The target was a CheY-like chemotaxis protein from Flavobacteriaceae, possibly one domain of a longer chain.

Target sequence: MENQPQKFKIIIIDDDYLTTMLHHKKLVQNEMTPVTPIIFNDPREALTYFSHCCTSKTTYIILLDLEMPYLNGIELLRRLKRLKKKIKTLDFFVFILSSVIDSTVIKSLREYPEVRGYYNKPFSDNHCSHLKNKIHAFKNNDESVNTGFLLNG

The site centered on a helical surface of Tyr17, Leu18, Thr19, Met21, Leu22, His24, Lys25 and Val28. Beside it lay acidic Asp15, Asp16, Asp42 and Glu45, along with Asn41, Pro69 and Tyr70. The starting design was a 68-residue minibinder that met this surface with three helices and a loop.

Starting binder: SEEEERQFRRLRRQFDRLQRRYRRRHGRRFPTSEVARQPPGSSDDPDVQEFERIQREAYELLFGRPLQ

Predicted structure:
């Protein structure tokens, strides 16, 4: 059976503008995106965007910074989870980017099954390789084992 | 490249200085998302003008093309 294309879009949510440009460059260097990723420097704009997405053909891969002013990444995850319950066609997976490894935070992320990875900044080629493998598994409906949730680089 | 990384670190320091100065003056972080949505060159605010320069230089450095 030919696998019908599920569209995958990469979303970067990080309040640090220059950091998002670095993430974008890293993705391009690793051939991760055939199109420019969607970048939100304000997490509230990301919520607005997802509130209007209704396509069942797109799966969003969210690179999410936890350390944002005004609306931190955990609160954003909580709101996305609520939004997913309301909008059944909203399909996403989250990969955390953080400069801190905090076991309490990582444990709390278990409440969010959409979170499939935790990458210690800076965003690296190794992180891109891991992300590429996860997206490939998602495309093939392989419920592959998480071969590494926390990657230090 | 090594030169590219060196130049990006310079831009990072300029942006961090802008952020610290703005926070000291206004009590809050520079509103990057709001400013990034504005048409380039639409503001007379020196902090916005400096951010727009940093934005253009970083984009050109990382992608090799002027920001469109």
């Amino acid at each position: 059976m030919e696998n019908q294309p599920q569209k995958f879009k990469i979303i970067i949510i990080d309040d640090d503008y220059l950091t998002t440009m670095l993430h974008h460059k890293k993705l391009v260097q690793n051939e991760m995106t055939p199109v420019t990723p969607i970048i939100f420097n304000d997490p509230r704009e990301a919520l607005t965007y997802f509130s209007h997405c209704c396509t069942s053909k797109t799966t969003y891969i969210i690179l999410l910074d936890l350390e944002m002013p005004y609306l931190n990444g955990i609160e954003l995850l909580r709101r996305l989870k609520r939004l997913k319950k309301k909008i059944k066609t909203l399909d996403f997976f989250v990969f955390i980017l953080s400069s801190v490894i905090d076991s309490t935070v990582i444990k709390s992320l278990r409440e969010y099954p959409e979170v499939r990875g935790y990458y210690n900044k800076p965003f690296s080629d190794n992180h891109c390789s891991h992300l590429k493998n996860k997206i490939h598994a998602f495309k093939n409906n392989d419920e592959s084992v998480n071969t590494g949730f926390l990657l230090n680089g | 490249s090594e030169e590219e990384e060196r130049q990006f670190r310079r831009l990072r320091r300029q942006f961090d200085r802008l952020q610290r100065r703005y926070r000291r003056r206004h009590g809050r972080r520079f509103p990057t998302s709001e400013v990034a949505r504005q048409p380039p060159g639409s503001s007379d605010d020196p902090d916005v003008q400096e951010f727009e320069r940093i934005q253009r230089e970083a984009y050109e450095l990382l992608f090799g093309r002027p920001l469109q």

All structures and effects described here came from a prediction model and may not reflect real binding. Each trial made swaps in the binder and was compared with the parent sequence, the best design up to that point.

## Trial 1: Positions 59 and 63

Swapping Tyr59 to Leu and Phe63 to Gln was predicted to be damaging. In the binder's third helix, Tyr59 had rested against target Met21, and Phe63 against target His24 and Lys25. The variant could not be placed reliably, perhaps because both aromatic faces were gone. The parent sequence stayed.

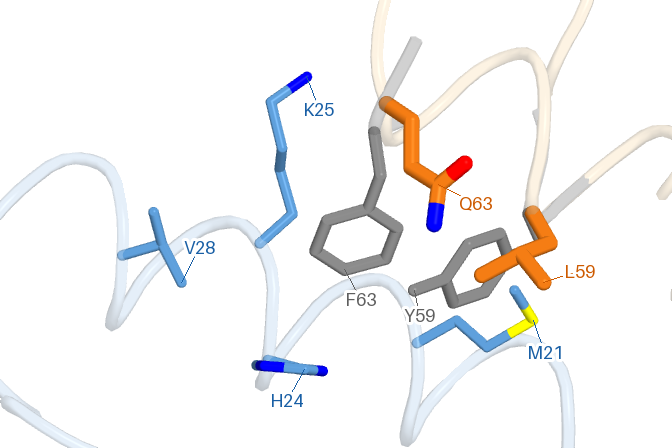
Tyr59 to Leu and Phe63 to Gln, overlaid on the earlier pose near target Met21, His24 and Lys25, with old side chains gray, new ones orange and target residues blue. Dashes in these pictures mark polar contacts in a single prediction; the text counts only contacts that most of the models share.

## Trial 2: Positions 11, 55 and 62

The calculation disfavored Leu11 to Ala, Gln55 to Ser and Leu62 to Ala. Leu11 had only grazed target Leu18, but Gln55 had hydrogen-bonded to target Tyr17, and Leu62 had covered target Met21 and Leu22. Shortening all three probably removed useful surface, and no dependable binding mode emerged.

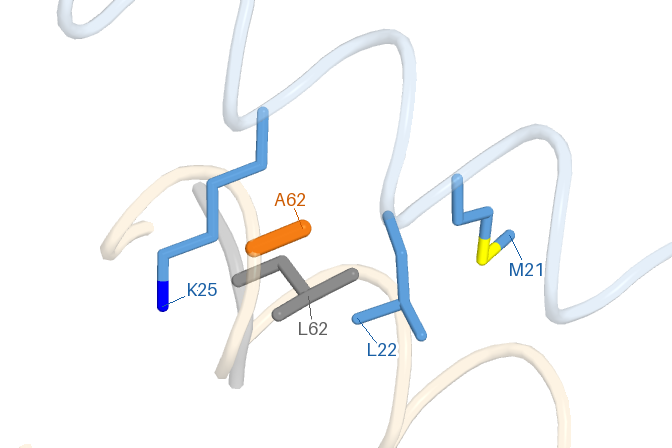
Leu62 to Ala beside target Met21, Leu22 and Lys25.

## Trial 3: Positions 8 and 32

Phe8 to Tyr with Thr32 to Tyr was predicted to be tolerated, leaving the design about level. In the second helix, Tyr32 extended beyond threonine's contact with target Tyr17 to Asp15, Asp16 and Asn41, hydrogen-bonding to the Asp15 backbone. However, binder Tyr8 and Ile54 both lost touch with target Leu18. Gains and losses may have canceled, and neither swap was kept.

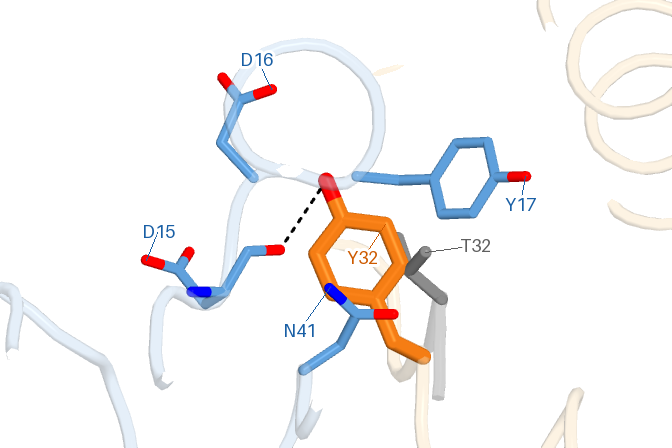
Thr32 to Tyr among target Asp15, Asp16, Tyr17 and Asn41.

## Trial 4: Position 58

Ala58 to Leu was predicted to be advantageous. From the third helix, alanine had reached only target Met21, whereas leucine also reached Tyr17, plausibly filling a nonpolar gap. Elsewhere, binder Ser33 gained a hydrogen bond to target Asn41 and binder Phe63 met target Val28, while binder Gln55 lost its hold on Tyr17. This variant became the parent sequence.

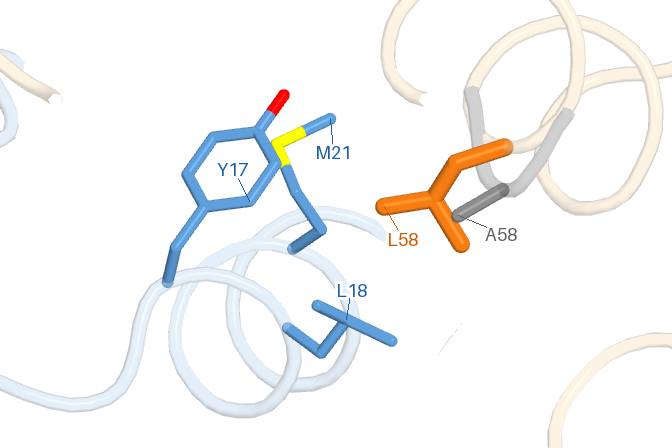
Ala58 to Leu against target Tyr17, Leu18 and Met21.

## Trial 5: Positions 15, 51 and 62

Phe15 to Tyr, Phe51 to Tyr and Leu62 to Ile were together strongly disfavored by the calculation. The two phenylalanines had lain against target Tyr17, Phe15 also against Leu18, and Leu62 against target Met21 and Lys25. The model found no convincing arrangement. Hydroxyls are costly to bury without partners, and isoleucine branches closer to the backbone than leucine, so either kind of change could have disturbed the fit.

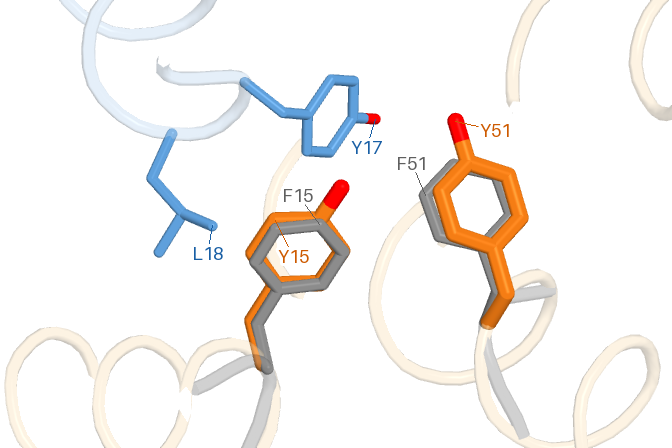
Phe15 to Tyr and Phe51 to Tyr, overlaid on the earlier pose near target Tyr17 and Leu18.

## Trial 6: Positions 29 and 51

Arg29 to Lys with Phe51 to Tyr was predicted to be severely damaging. From the binder's loop, Arg29 had formed a salt bridge with target Asp15 and touched Tyr70. Lysine preserved the charge but not the flat, hydrogen-bonding guanidinium group. The placement became uncertain, though the ring facing target Tyr17 at position 51 had changed too and might have been responsible.

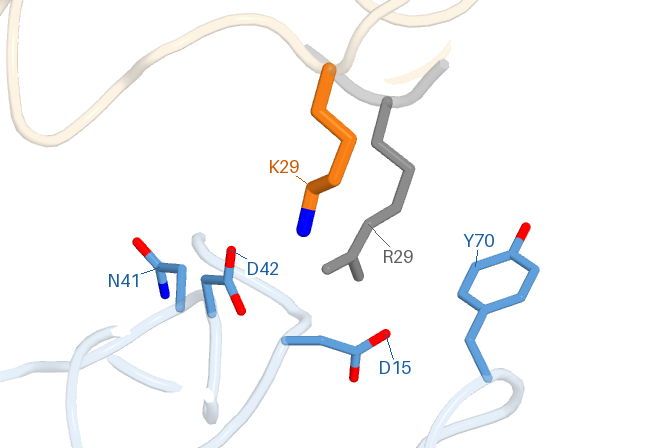
Arg29 to Lys near target Asp15, Asn41, Asp42 and Tyr70.

## Trial 7: Position 62

The calculation strongly disfavored Leu62 to Glu. Leucine had nestled against target Met21 and Lys25, and without it no reliable complex was predicted. A carboxylate might seem a natural partner for lysine, but much of a lysine side chain is hydrocarbon. This lone swap suggested that the spot needed nonpolar packing more than an opposite charge.

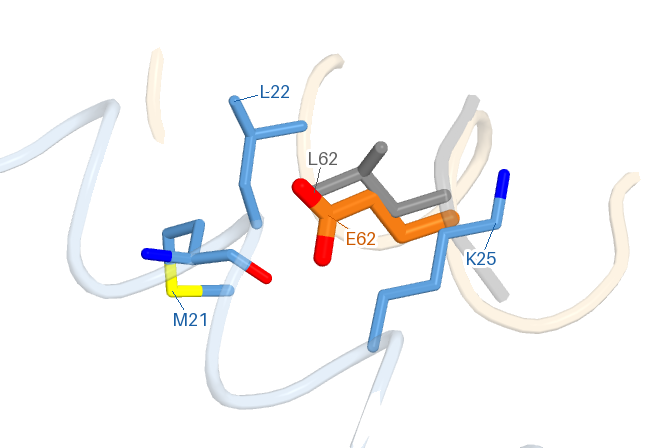
Leu62 to Glu beside target Met21, Leu22 and Lys25.

## Trial 8: Positions 4, 12 and 58

Glu4 to Met, Arg12 to Tyr and Leu58 to Val were predicted to be highly damaging as a set. Glu4 had merely brushed target Lys25. Arg12, in the first helix, had paired with target Asp16, hydrogen-bonded to Thr19 and leaned on Leu18. Tyrosine could not supply that charge, and valine offered less reach toward target Tyr17 and Met21. Either loss could explain why the binder had no well-defined position.

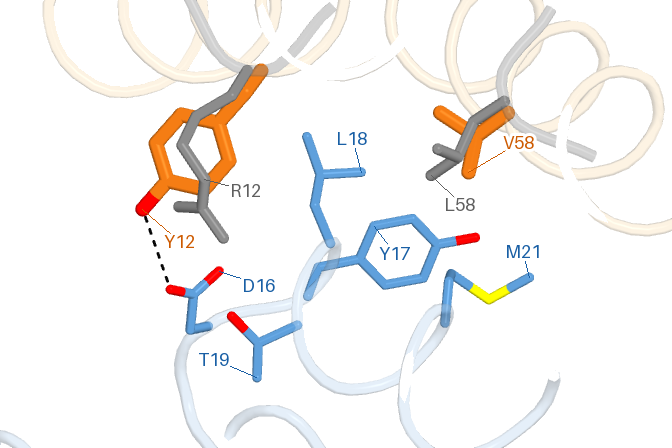
Arg12 to Tyr and Leu58 to Val near target Asp16, Tyr17, Leu18, Thr19 and Met21.

## Trial 9: Positions 8 and 55

Phe8 to Tyr with Gln55 to Arg was favored by the calculation. In the first helix, Tyr8 retained the ring's contacts with target Leu18 and Leu22, while Arg55, like glutamine, only skimmed target Tyr17. Binder Thr32 gained a hydrogen bond to target Asn41, but the contacts did little to explain the improvement. Both swaps entered the parent sequence.

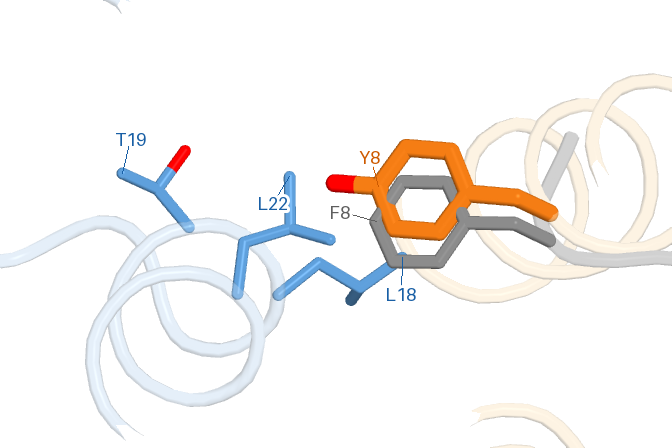
Phe8 to Tyr beside target Leu18, Thr19 and Leu22.

## Trial 10: Positions 4, 52 and 59

Glu4 to Ala, Glu52 to Asp and Tyr59 to His were predicted to be highly advantageous. Positions 4 and 52 had no lasting target contact before or after, and position 59 remained at the fringe of target Met21. Elsewhere, binder Arg55 settled against target Tyr17 and the Leu62 backbone hydrogen-bonded to target Lys25, while hydrogen bonds from binder Arg29 and Thr32 disappeared. The benefit may have been indirect, and could not be assigned to one swap. All three were carried forward.

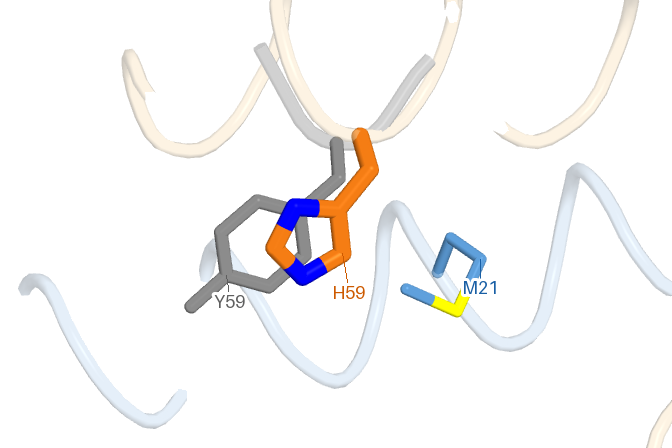
Tyr59 to His near target Met21.

## Trial 11: Positions 15, 29 and 33

A large setback was computed for Phe15 to Tyr, Arg29 to Gln and Ser33 to Arg. Tyr15 touched target Tyr17 as well as Leu18. Gln29 left target Pro69 and hydrogen-bonded to Asp15 and Tyr70. Arg33 turned serine's hydrogen bond with target Glu45 into a salt bridge, but exchanged Asn41 and Asp42 for Phe40. These attractive-looking contacts did not explain the result.

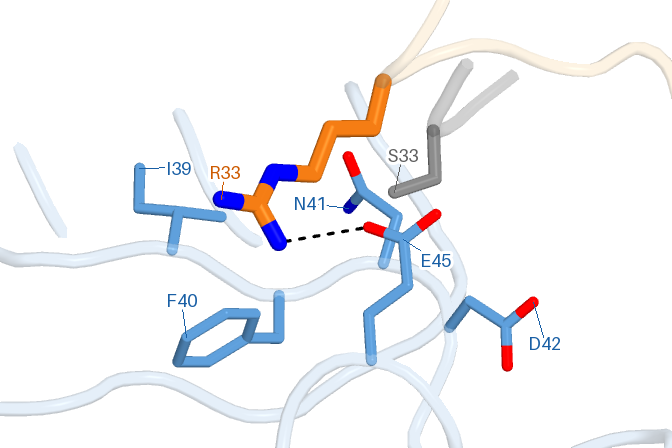
Ser33 to Arg near target Phe40, Asn41, Asp42 and Glu45.

## Trial 12: Positions 37, 51 and 58

The combination of Arg37 to His, Phe51 to Tyr and Leu58 to Ile was heavily disfavored by the calculation. Histidine, shorter and mostly neutral, was unlikely to preserve Arg37's salt bridge with target Glu45. The other swaps altered the packing around target Tyr17, where Leu58 had also spanned Leu18 and Met21. No trustworthy pose remained to distinguish these effects.

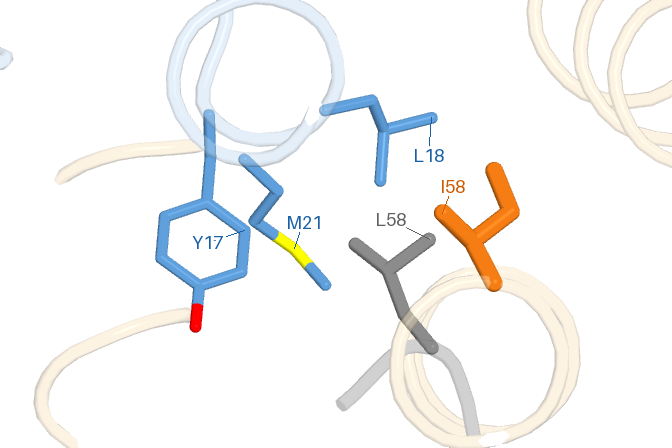
Leu58 to Ile beside target Tyr17, Leu18 and Met21.

## Trial 13: Positions 58 and 63

Leu58 to Val with Phe63 to Asn was predicted to be very damaging. Valine still met target Leu18 and Met21 but fell short of Tyr17. Phe63 had covered target Met21, His24 and Lys25, whereas asparagine barely reached Lys25. Thinner nonpolar packing along the third helix was the likely cause, although binder Ser33 also traded its bond to target Glu45 for others.

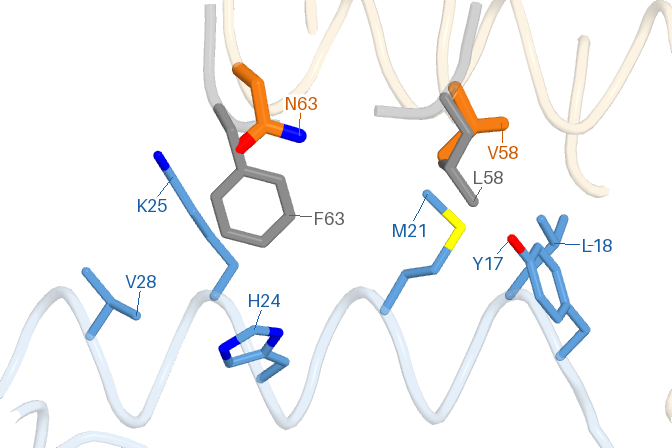
Leu58 to Val and Phe63 to Asn along target Tyr17, Leu18, Met21, His24 and Lys25.

## Trial 14: Positions 29 and 33

The calculation disfavored Arg29 to Thr with Ser33 to Tyr. Thr29 moved from target Pro69 to Asn41 and Asp42, displacing the contacts of position 33 toward target Ile38 and Phe40. Binder Arg23 gained a salt bridge with target Asp15, but binder Arg37 lost its own with Glu45, and Thr32 left target Tyr17. This rearrangement seemed to cost more than it returned.

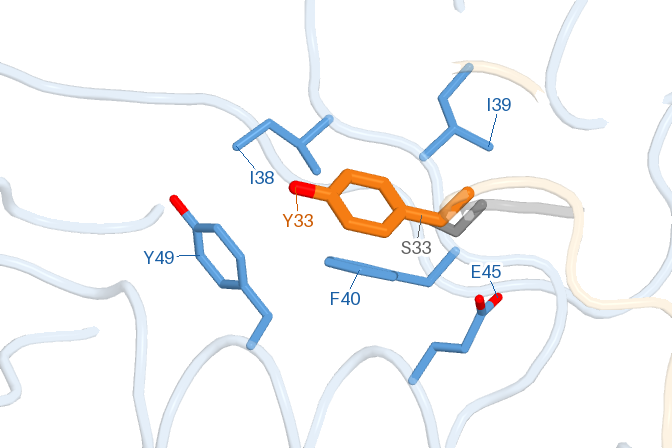
Ser33 to Tyr near target Ile38, Phe40 and Glu45, with the old binder overlaid on the new pose.

## Trial 15: Positions 12, 37 and 51

Arg12 to His, Arg37 to Thr and Phe51 to Thr were predicted to be severely damaging. The swaps removed the arginines that had paired with target Asp16 and Glu45, along with a ring that had lain on target Tyr17. Any of these losses might have left the binder without a credible docking position.

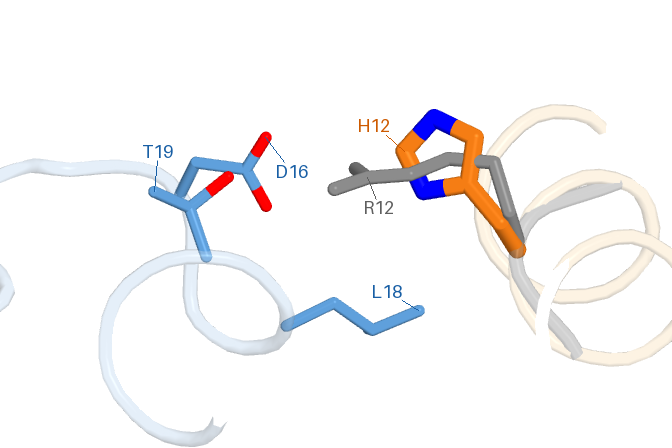
Arg12 to His, overlaid on the earlier pose near target Asp16, Leu18 and Thr19.

## Trial 16: Positions 8, 29 and 59

Tyr8 to Phe, Arg29 to Pro and His59 to Tyr were disfavored by the calculation. Phe8 kept the contacts with target Leu18 and Leu22, and Tyr59 rested more fully on target Met21. Pro29 lost target Pro69 and only grazed Tyr70. Proline may have constrained the loop, but the two reversions could also have contributed.

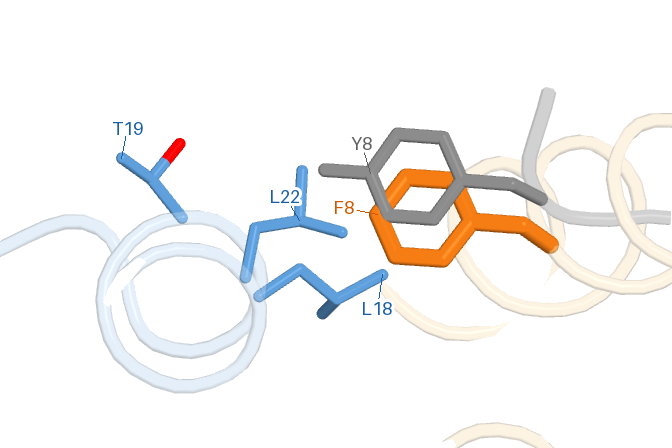
Tyr8 to Phe beside target Leu18, Thr19 and Leu22.

## Trial 17: Positions 12, 32 and 55

For Arg12 to Leu, Thr32 to Ser and Arg55 to Lys, the prediction was severe damage. Leucine could offer packing to target Leu18, but not arginine's polar bonds to Asp16 and Thr19. The other swaps trimmed side chains that had flanked target Tyr17. The binder could not be located with confidence.

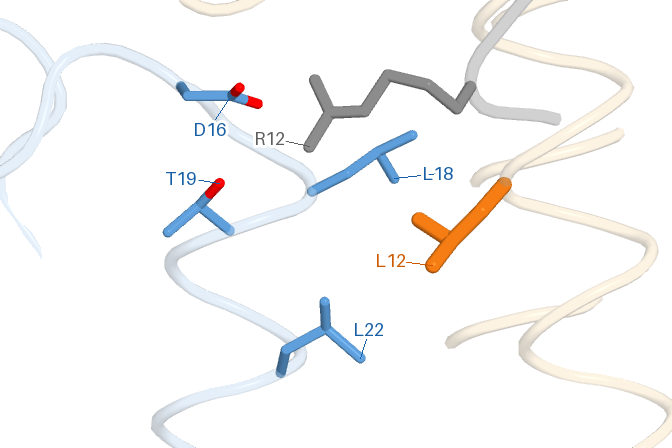
Arg12 to Leu near target Asp16, Leu18, Thr19 and Leu22.

## The final design

The best design came from trial 10. It had a confidently predicted interface and was strongly favored over the start. It carried Glu4 to Ala, Phe8 to Tyr, Glu52 to Asp, Gln55 to Arg, Ala58 to Leu and Tyr59 to His.

Final binder: SEEAERQYRRLRRQFDRLQRRYRRRHGRRFPTSEVARQPPGSSDDPDVQEFDRIRRELHELLFGRPLQ

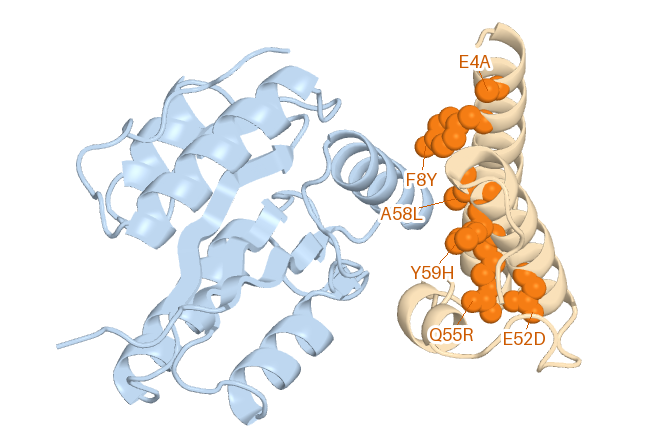
The final complex, with the target pale blue, the binder pale orange and side chains that differ from the start as orange spheres.

## What the target wanted

The predictions favored broad nonpolar coverage of target Tyr17, Leu18, Met21 and Leu22. The clearest evidence came from lone swaps in the binder, where leucine surpassed alanine at 58 and glutamate at 62. Aromatic rings at binder positions 8, 15, 51 and 63 completed this surface, with Thr32 and Arg55 flanking target Tyr17. On the acidic side, the favored design placed Arg12 against target Asp16 and Thr19, and Arg37 and the small Ser33 against target Glu45.

The calculation disfavored a negative charge at binder position 62. It also disfavored every variant that replaced Arg12, Arg29, Arg37 or Phe51, put valine or isoleucine at 58, made 63 polar or enlarged 33, although these swaps always came with others. Extra contacts alone did not ensure a better prediction, and the large gain came from swaps at or beyond the edge of the interface.